# Mutating a nanobody against chorismate mutase

The target is chorismate mutase from the Terrabacteria group.

Target sequence: METVKAFRGATTVDANTREAILAATRELLTEMIARNKIDPRRVISVFFTATPDLNAAFPAEAARQLGYNDWALLDSVEMAVPGSLPRCIRVLIHAYHGGPGQEVQHVYLREAKTLRPDRVAARD

Starting nanobody, numbered sequentially: EVQLVESGGGVVQPGGSLRLSCVASRILDDLDPMAWYRQTPGNQRDWLATILSSDRTGYADSVKGRFTVSRDNAKNTVYLQMNSLRPEDTALYYCRDLRNPYWGQGTLVTVSS

A model of the two together, with the target as the first chain:
Amino acid sequence: METVKAFRGATTVDANTREAILAATRELLTEMIARNKIDPRRVISVFFTATPDLNAAFPAEAARQLGYNDWALLDSVEMAVPGSLPRCIRVLIHAYHGGPGQEVQHVYLREAKTLRPDRVAARD
Amino acid sequence: EVQLVESGGGVVQPGGSLRLSCVASRILDDLDPMAWYRQTPGNQRDWLATILSSDRTGYADSVKGRFTVSRDNAKNTVYLQMNSLRPEDTALYYCRDLRNPYWGQGTLVTVSS
Repeated sequence: METVKAFRGATTVDANTREAILAATRELLTEMIARNKIDPRRVISVFFTATPDLNAAFPAEAARQLGYNDWALLDSVEMAVPGSLPRCIRVLIHAYHGGPGQEVQHVYLREAKTLRPDRVAARD
Repeated sequence: EVQLVESGGGVVQPGGSLRLSCVASRILDDLDPMAWYRQTPGNQRDWLATILSSDRTGYADSVKGRFTVSRDNAKNTVYLQMNSLRPEDTALYYCRDLRNPYWGQGTLVTVSS
């Protein structure tokens, strides 16, 4: 039986425009699904945050563009902590997930790669 | 290992139509979401359309109303019907299984007078 897992992702957006926000969010969602082999029918919830400098579109619209209209989606503003990464979109997915080789892979794209203590290259 | 083979590209005049096919080398999980992308030289691949295992679809604004994605799971095939083609639709077209990180070779579409 599959269990519920949480998947974290983050990316950055080049400009505060509708298309830049939606394109970056589509890219992030697609990579989270592909790298984890997430079944979209088994998604429970998807939470989006955007830093306050991104306000030209709701990131959740990207999921609807991709056809995921049945997902429970929530947009939120990220805390405006001084010195934090600007123009950042984060995604949290909860979904049923399991099977052999089904370890959770958190996805960090573009400038958001600085948000994890990344030792992947050293472990290859 | 799944391989995806795109076909149906060619040269067409503005306003014309083409139907692209994407055939898998083995039976796809008919539950996988599938998508079409296109790429011009020097640019990243642009998302165009998605079809889920349900009959739900999604489209990029640039193609909505002109392109239609469909699938025939019995043939392991996904289609992209492209109508009202414009010169800016000239590109290499790719399909992708969104639950897998693989790309095919693409099929070239050229729209010119």

None of these nanobodies was made or tested, so every structure and binding effect is a prediction.

## L31→M and G58→Y

Together, L31→M in CDR1 and G58→Y in CDR2 are predicted to weaken binding greatly. In the parent sequence, L31 rests against target R41 and G58 grazes target Q65. The mutant has no reliable pose, and this pair alone cannot show which mutation is responsible.

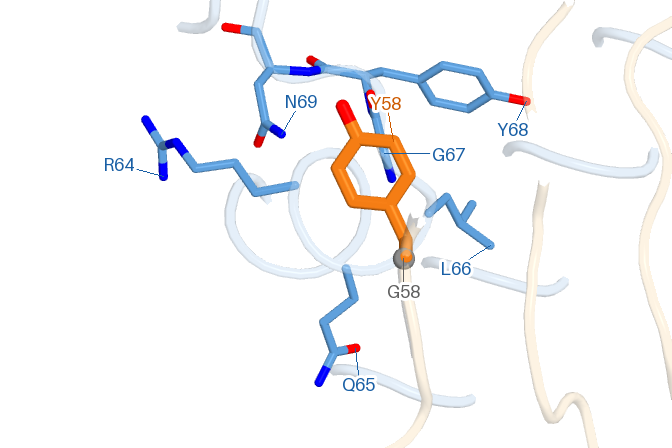
G58→Y laid onto the earlier pose near target R64–N69, with the old residue gray, the new orange and the target blue. Here and below, any dashes link polar atoms that lie close in one sampled model; the text goes by what most predictions agree on, which may be fewer bonds.

## G58→Y

With G58→Y alone, the modelled interaction also gets much weaker. No dependable pose remains, so the tyrosine is enough to explain the previous result. Glycine has no side chain, and there may be no room for a ring beside target Q65.

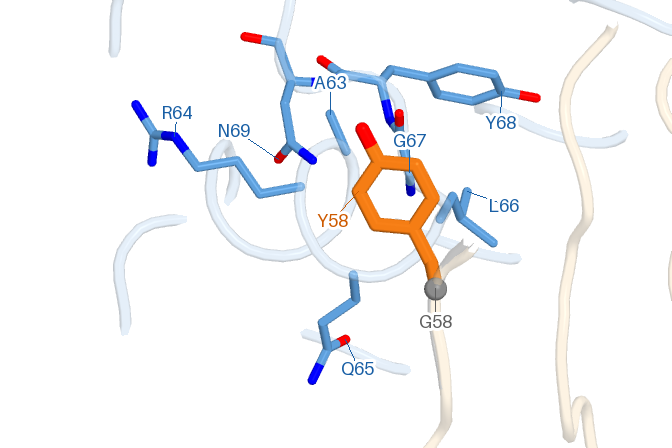
G58→Y laid onto the earlier pose, beside target A63–N69.

## L31→A and D55→R

The mutant with L31→A and D55→R is predicted to bind better and becomes the parent sequence. A31 gives up leucine's packing on target R41, only brushing D39, P40 and R41. In CDR2, R55 lightly touches target N69, where aspartate had no steady contact. Binder P33 gains packing on target Y68, while binder L52 loses it on target G67. Removing a negative charge near target D70 might help, but neither mutation is tested alone.

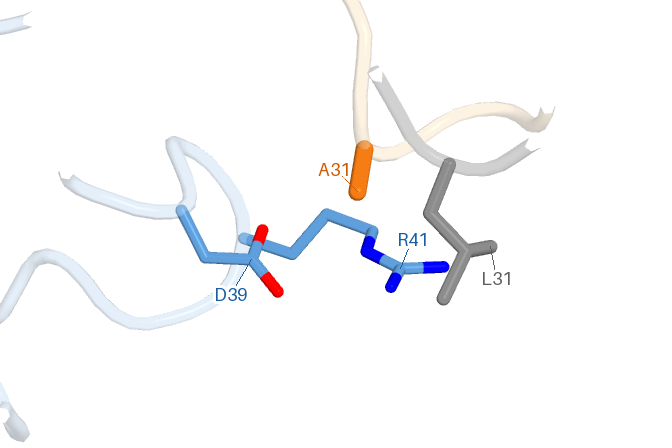
L31→A beside target D39 and R41.

## T57→I

T57→I in CDR2 leaves predicted binding about the same. Threonine skims target R64, G67 and N69, whereas isoleucine has no steady contact, and binder R99 picks up packing on target P40. The threonine's contacts seem to matter little, and the parent sequence stays.

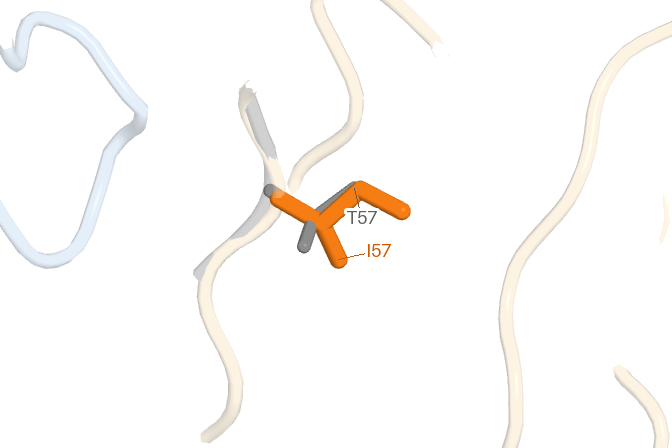
T57→I, with no target residue close enough to draw.

## D30→N and A31→P

Combining D30→N and A31→P in CDR1 is expected to hurt considerably. Both positions originally lie lightly against target R41. The mutant docks differently, with N30 near target P82 and G83 and P31 near G83. Proline's rigid backbone or the lost negative charge could be responsible, and neither mutation is kept.

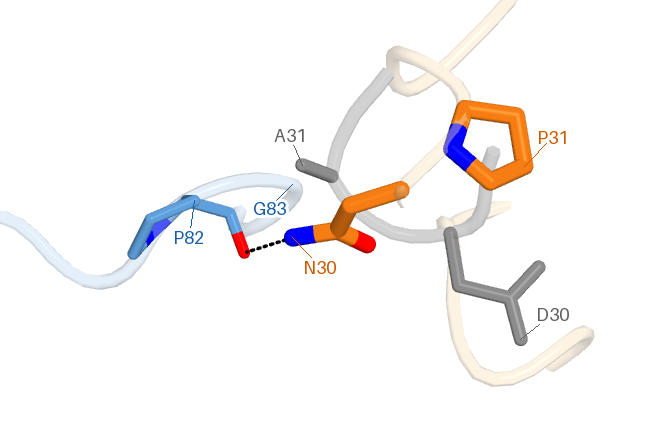
D30→N and A31→P near target P82 and G83, with the old binder laid onto the new pose.

## G58→Y in the A31/R55 background

On the current parent sequence, G58→Y ranks far lower. The light contact with target Q65 again gives way to an uncertain pose, suggesting that A31 and R55 make no extra room for tyrosine.

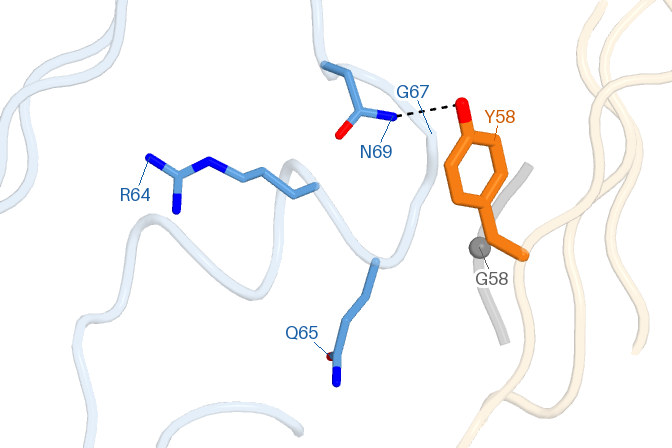
G58→Y beside target R64, Q65, G67 and N69.

## L98→R and R99→V

The CDR3 pair L98→R and R99→V is predicted to bind much worse. L98 normally packs against target T30, while R99 hydrogen-bonds to the backbone of target K37 and I38 and lies against I38 and D39. The mutant has no credible pose. Valine cannot make those side-chain hydrogen bonds, and arginine puts a charge at a packing site, so either could be the cause.

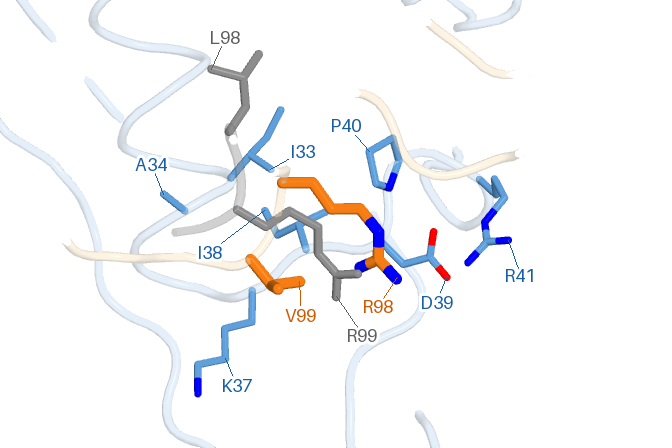
L98→R and R99→V beside target I33, A34 and K37–R41.

## D29→S and P101→N

The modelled interaction gets stronger with D29→S and P101→N, and both are carried forward. Position 29 in CDR1 has no steady contact before or after. In CDR3, N101 reaches the edge of target E31 and A34, where proline had no lasting contact. Meanwhile, binder R96 loses its salt bridge to target E31, and binder R99 its packing on target I38. These contacts do not clearly explain the gain, which belongs to the pair.

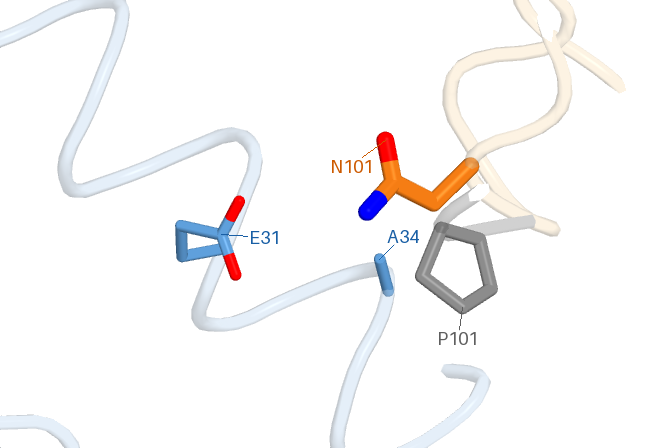
P101→N beside target E31 and A34.

## R99→L

R99→L is predicted to weaken binding sharply. Arginine's hydrogen bonds to the target K37 and I38 backbone and its packing on D39 give way to an unreliable pose. Leucine is bulky but has no side-chain hydrogen-bond donor, so this target loop probably needs arginine's long reach and polar tip.

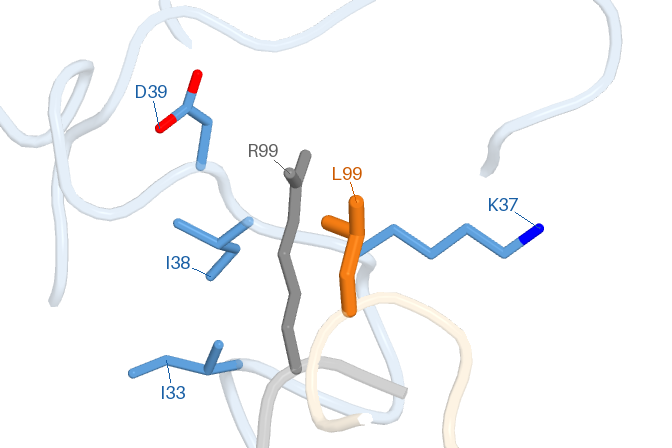
R99→L beside target I33, K37, I38 and D39.

## R56→S and R99→N

The mutant carrying R56→S and R99→N ranks much lower. In CDR2, R56 packs against target D70 and forms a salt bridge with it, whereas serine sits against target G67. N99 only grazes target I33, A34 and K37. Asparagine is polar but apparently too short to replace arginine's backbone hydrogen bonds, though both mutations may contribute.

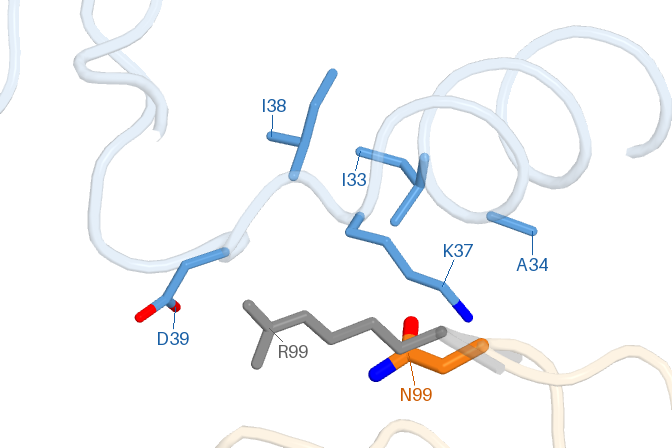
R99→N beside target I33, A34, K37, I38 and D39.

## L52→S and N100→D

Pairing L52→S in CDR2 with N100→D in CDR3 is expected to hurt binding. S52 trades leucine's packing on target P40 for packing and a backbone hydrogen bond at target G67. D100 turns a faint contact with target K37 into a salt bridge. Binder R56 shifts its packing from target D70 to N69, and binder P33 and L98 lose theirs on target P40 and T30, respectively. The new polar contacts apparently do not offset the lost packing, so the parent sequence is retained.

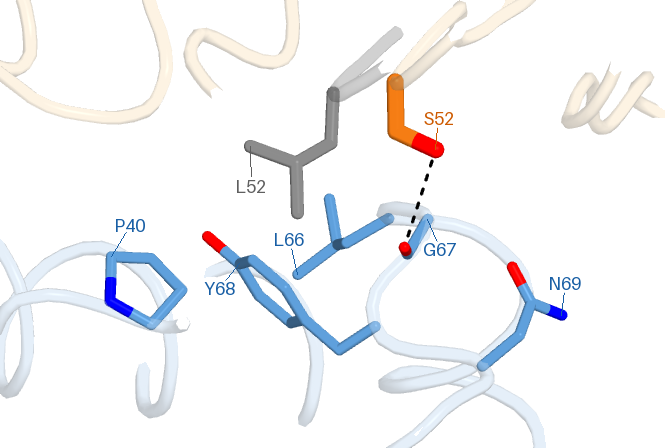
L52→S beside target P40 and L66–N69.

## R56→D

R56→D is predicted to strengthen binding, and this mutant becomes the parent sequence. The salt bridge and packing with target D70 disappear. Aspartate instead packs against target G67 and hydrogen-bonds to N69, despite lying close to the like charge of D70. A short side chain may fit this loop well enough to outweigh the repulsion.

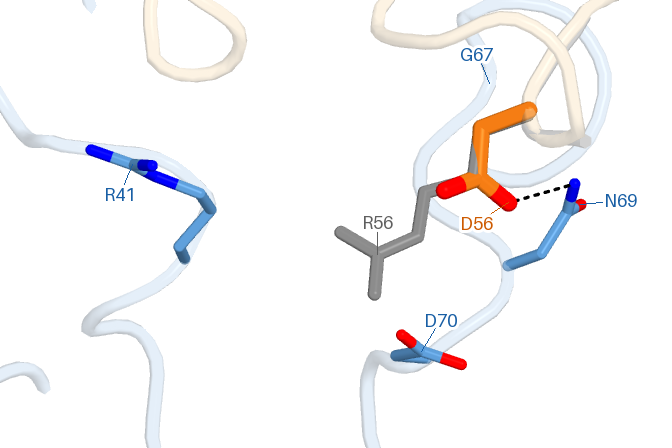
R56→D beside target R41, G67, N69 and D70.

## L52→Y and R99→L

With L52→Y and R99→L, the modelled interaction gets far weaker. L52 lightly touches target P40, G67 and Y68, and R99 holds the target K37–D39 loop. The pose shifts, leaving neither replacement in steady contact. R99→L is already very costly alone, so this says little about tyrosine at 52.

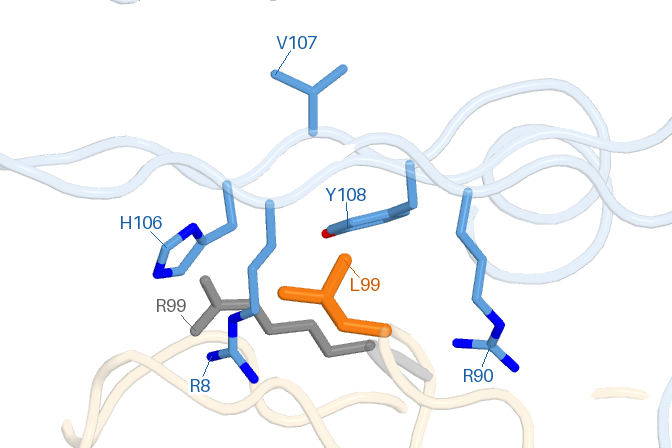
R99→L near target R8, R90 and H106–Y108, with the old binder laid onto the new pose.

## D56→R and R99→N

D56→R with R99→N is predicted to bind far worse. The mutations remove the hydrogen bonds to target N69 and to the K37 and I38 backbone, and no trustworthy pose remains. This mutant differs from the previous parent sequence only by R99→N, which points to the loss of R99 as the main cause.

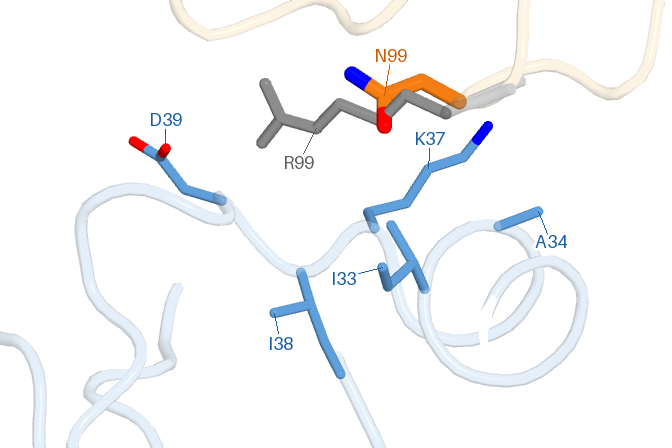
R99→N beside target I33, A34, K37, I38 and D39.

## L98→I and N101→H

The CDR3 mutant with L98→I and N101→H ranks lower. I98 keeps the packing on target T30 and adds I33. H101 preserves the hydrogen bond that N101 makes to target E31 in this parent sequence and adds packing on A34. Binder W47 also gains target L66. The added contacts do not explain the decline, and neither mutation is kept.

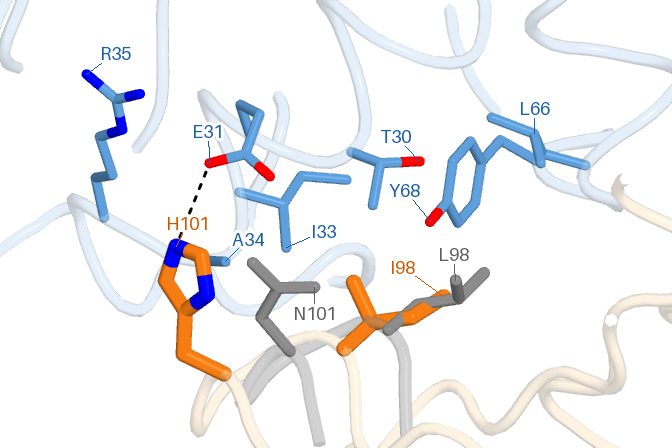
L98→I and N101→H among target T30, E31, I33, A34, R35, L66 and Y68.

## T50→I and N101→A

T50→I in CDR2 together with N101→A is expected to hurt greatly. T50 packs against target L66 and N101 hydrogen-bonds to target E31, but the mutant cannot be placed reliably. The larger isoleucine may crowd L66, and alanine cannot make that hydrogen bond; their effects are not separated.

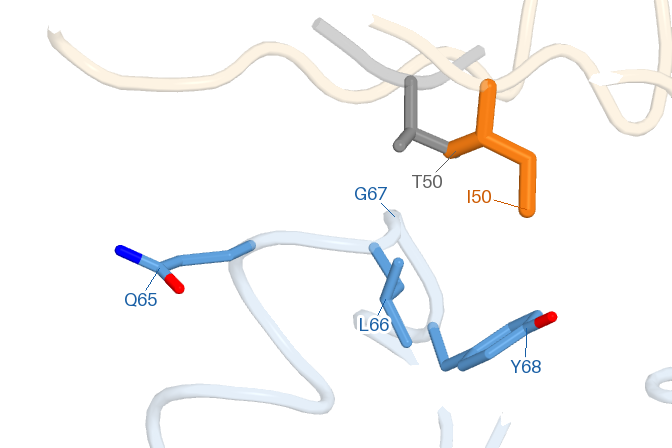
T50→I beside target Q65–Y68.

## The resulting nanobody

The best design carries D29→S, L31→A, D55→R, R56→D and P101→N. It is predicted to bind far better than the start, with moderate confidence in its interface.

Final sequence: EVQLVESGGGVVQPGGSLRLSCVASRILSDADPMAWYRQTPGNQRDWLATILSSRDTGYADSVKGRFTVSRDNAKNTVYLQMNSLRPEDTALYYCRDLRNNYWGQGTLVTVSS

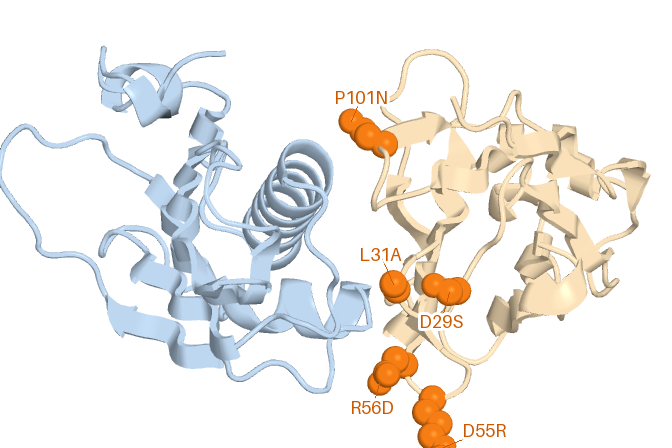
The final complex, with the target pale blue, the binder pale orange and the side chains that differ from the start as orange spheres.

## What this target wants from a binder

The predictions favor arginine at binder position 99, hydrogen-bonding to the backbone of target K37 and I38. Every mutant replacing it ranks far lower. Beside it, the best design has asparagines at 100 and 101 that hydrogen-bond to target K37 and E31, and leucine at 98 against target T30.

In CDR2, the predictions favor aspartate over arginine at 56, reaching target G67 and N69, and glycine over tyrosine at 58. Binder T50 covers target L66, and P33 packs on target P40 and Y68. From the framework, W47 lies against target R26 and Q65, and D61 forms a salt bridge with target R18. P33, W47 and D61 are never mutated, so their importance is inferred from contacts alone.

The clearest things to avoid are replacing R99 and putting tyrosine at 58. Proline at 31, serine at 52 and isoleucine at 50 also warrant caution, though each appears only in a pair. Extra contacts or a new salt bridge do not guarantee better predicted binding.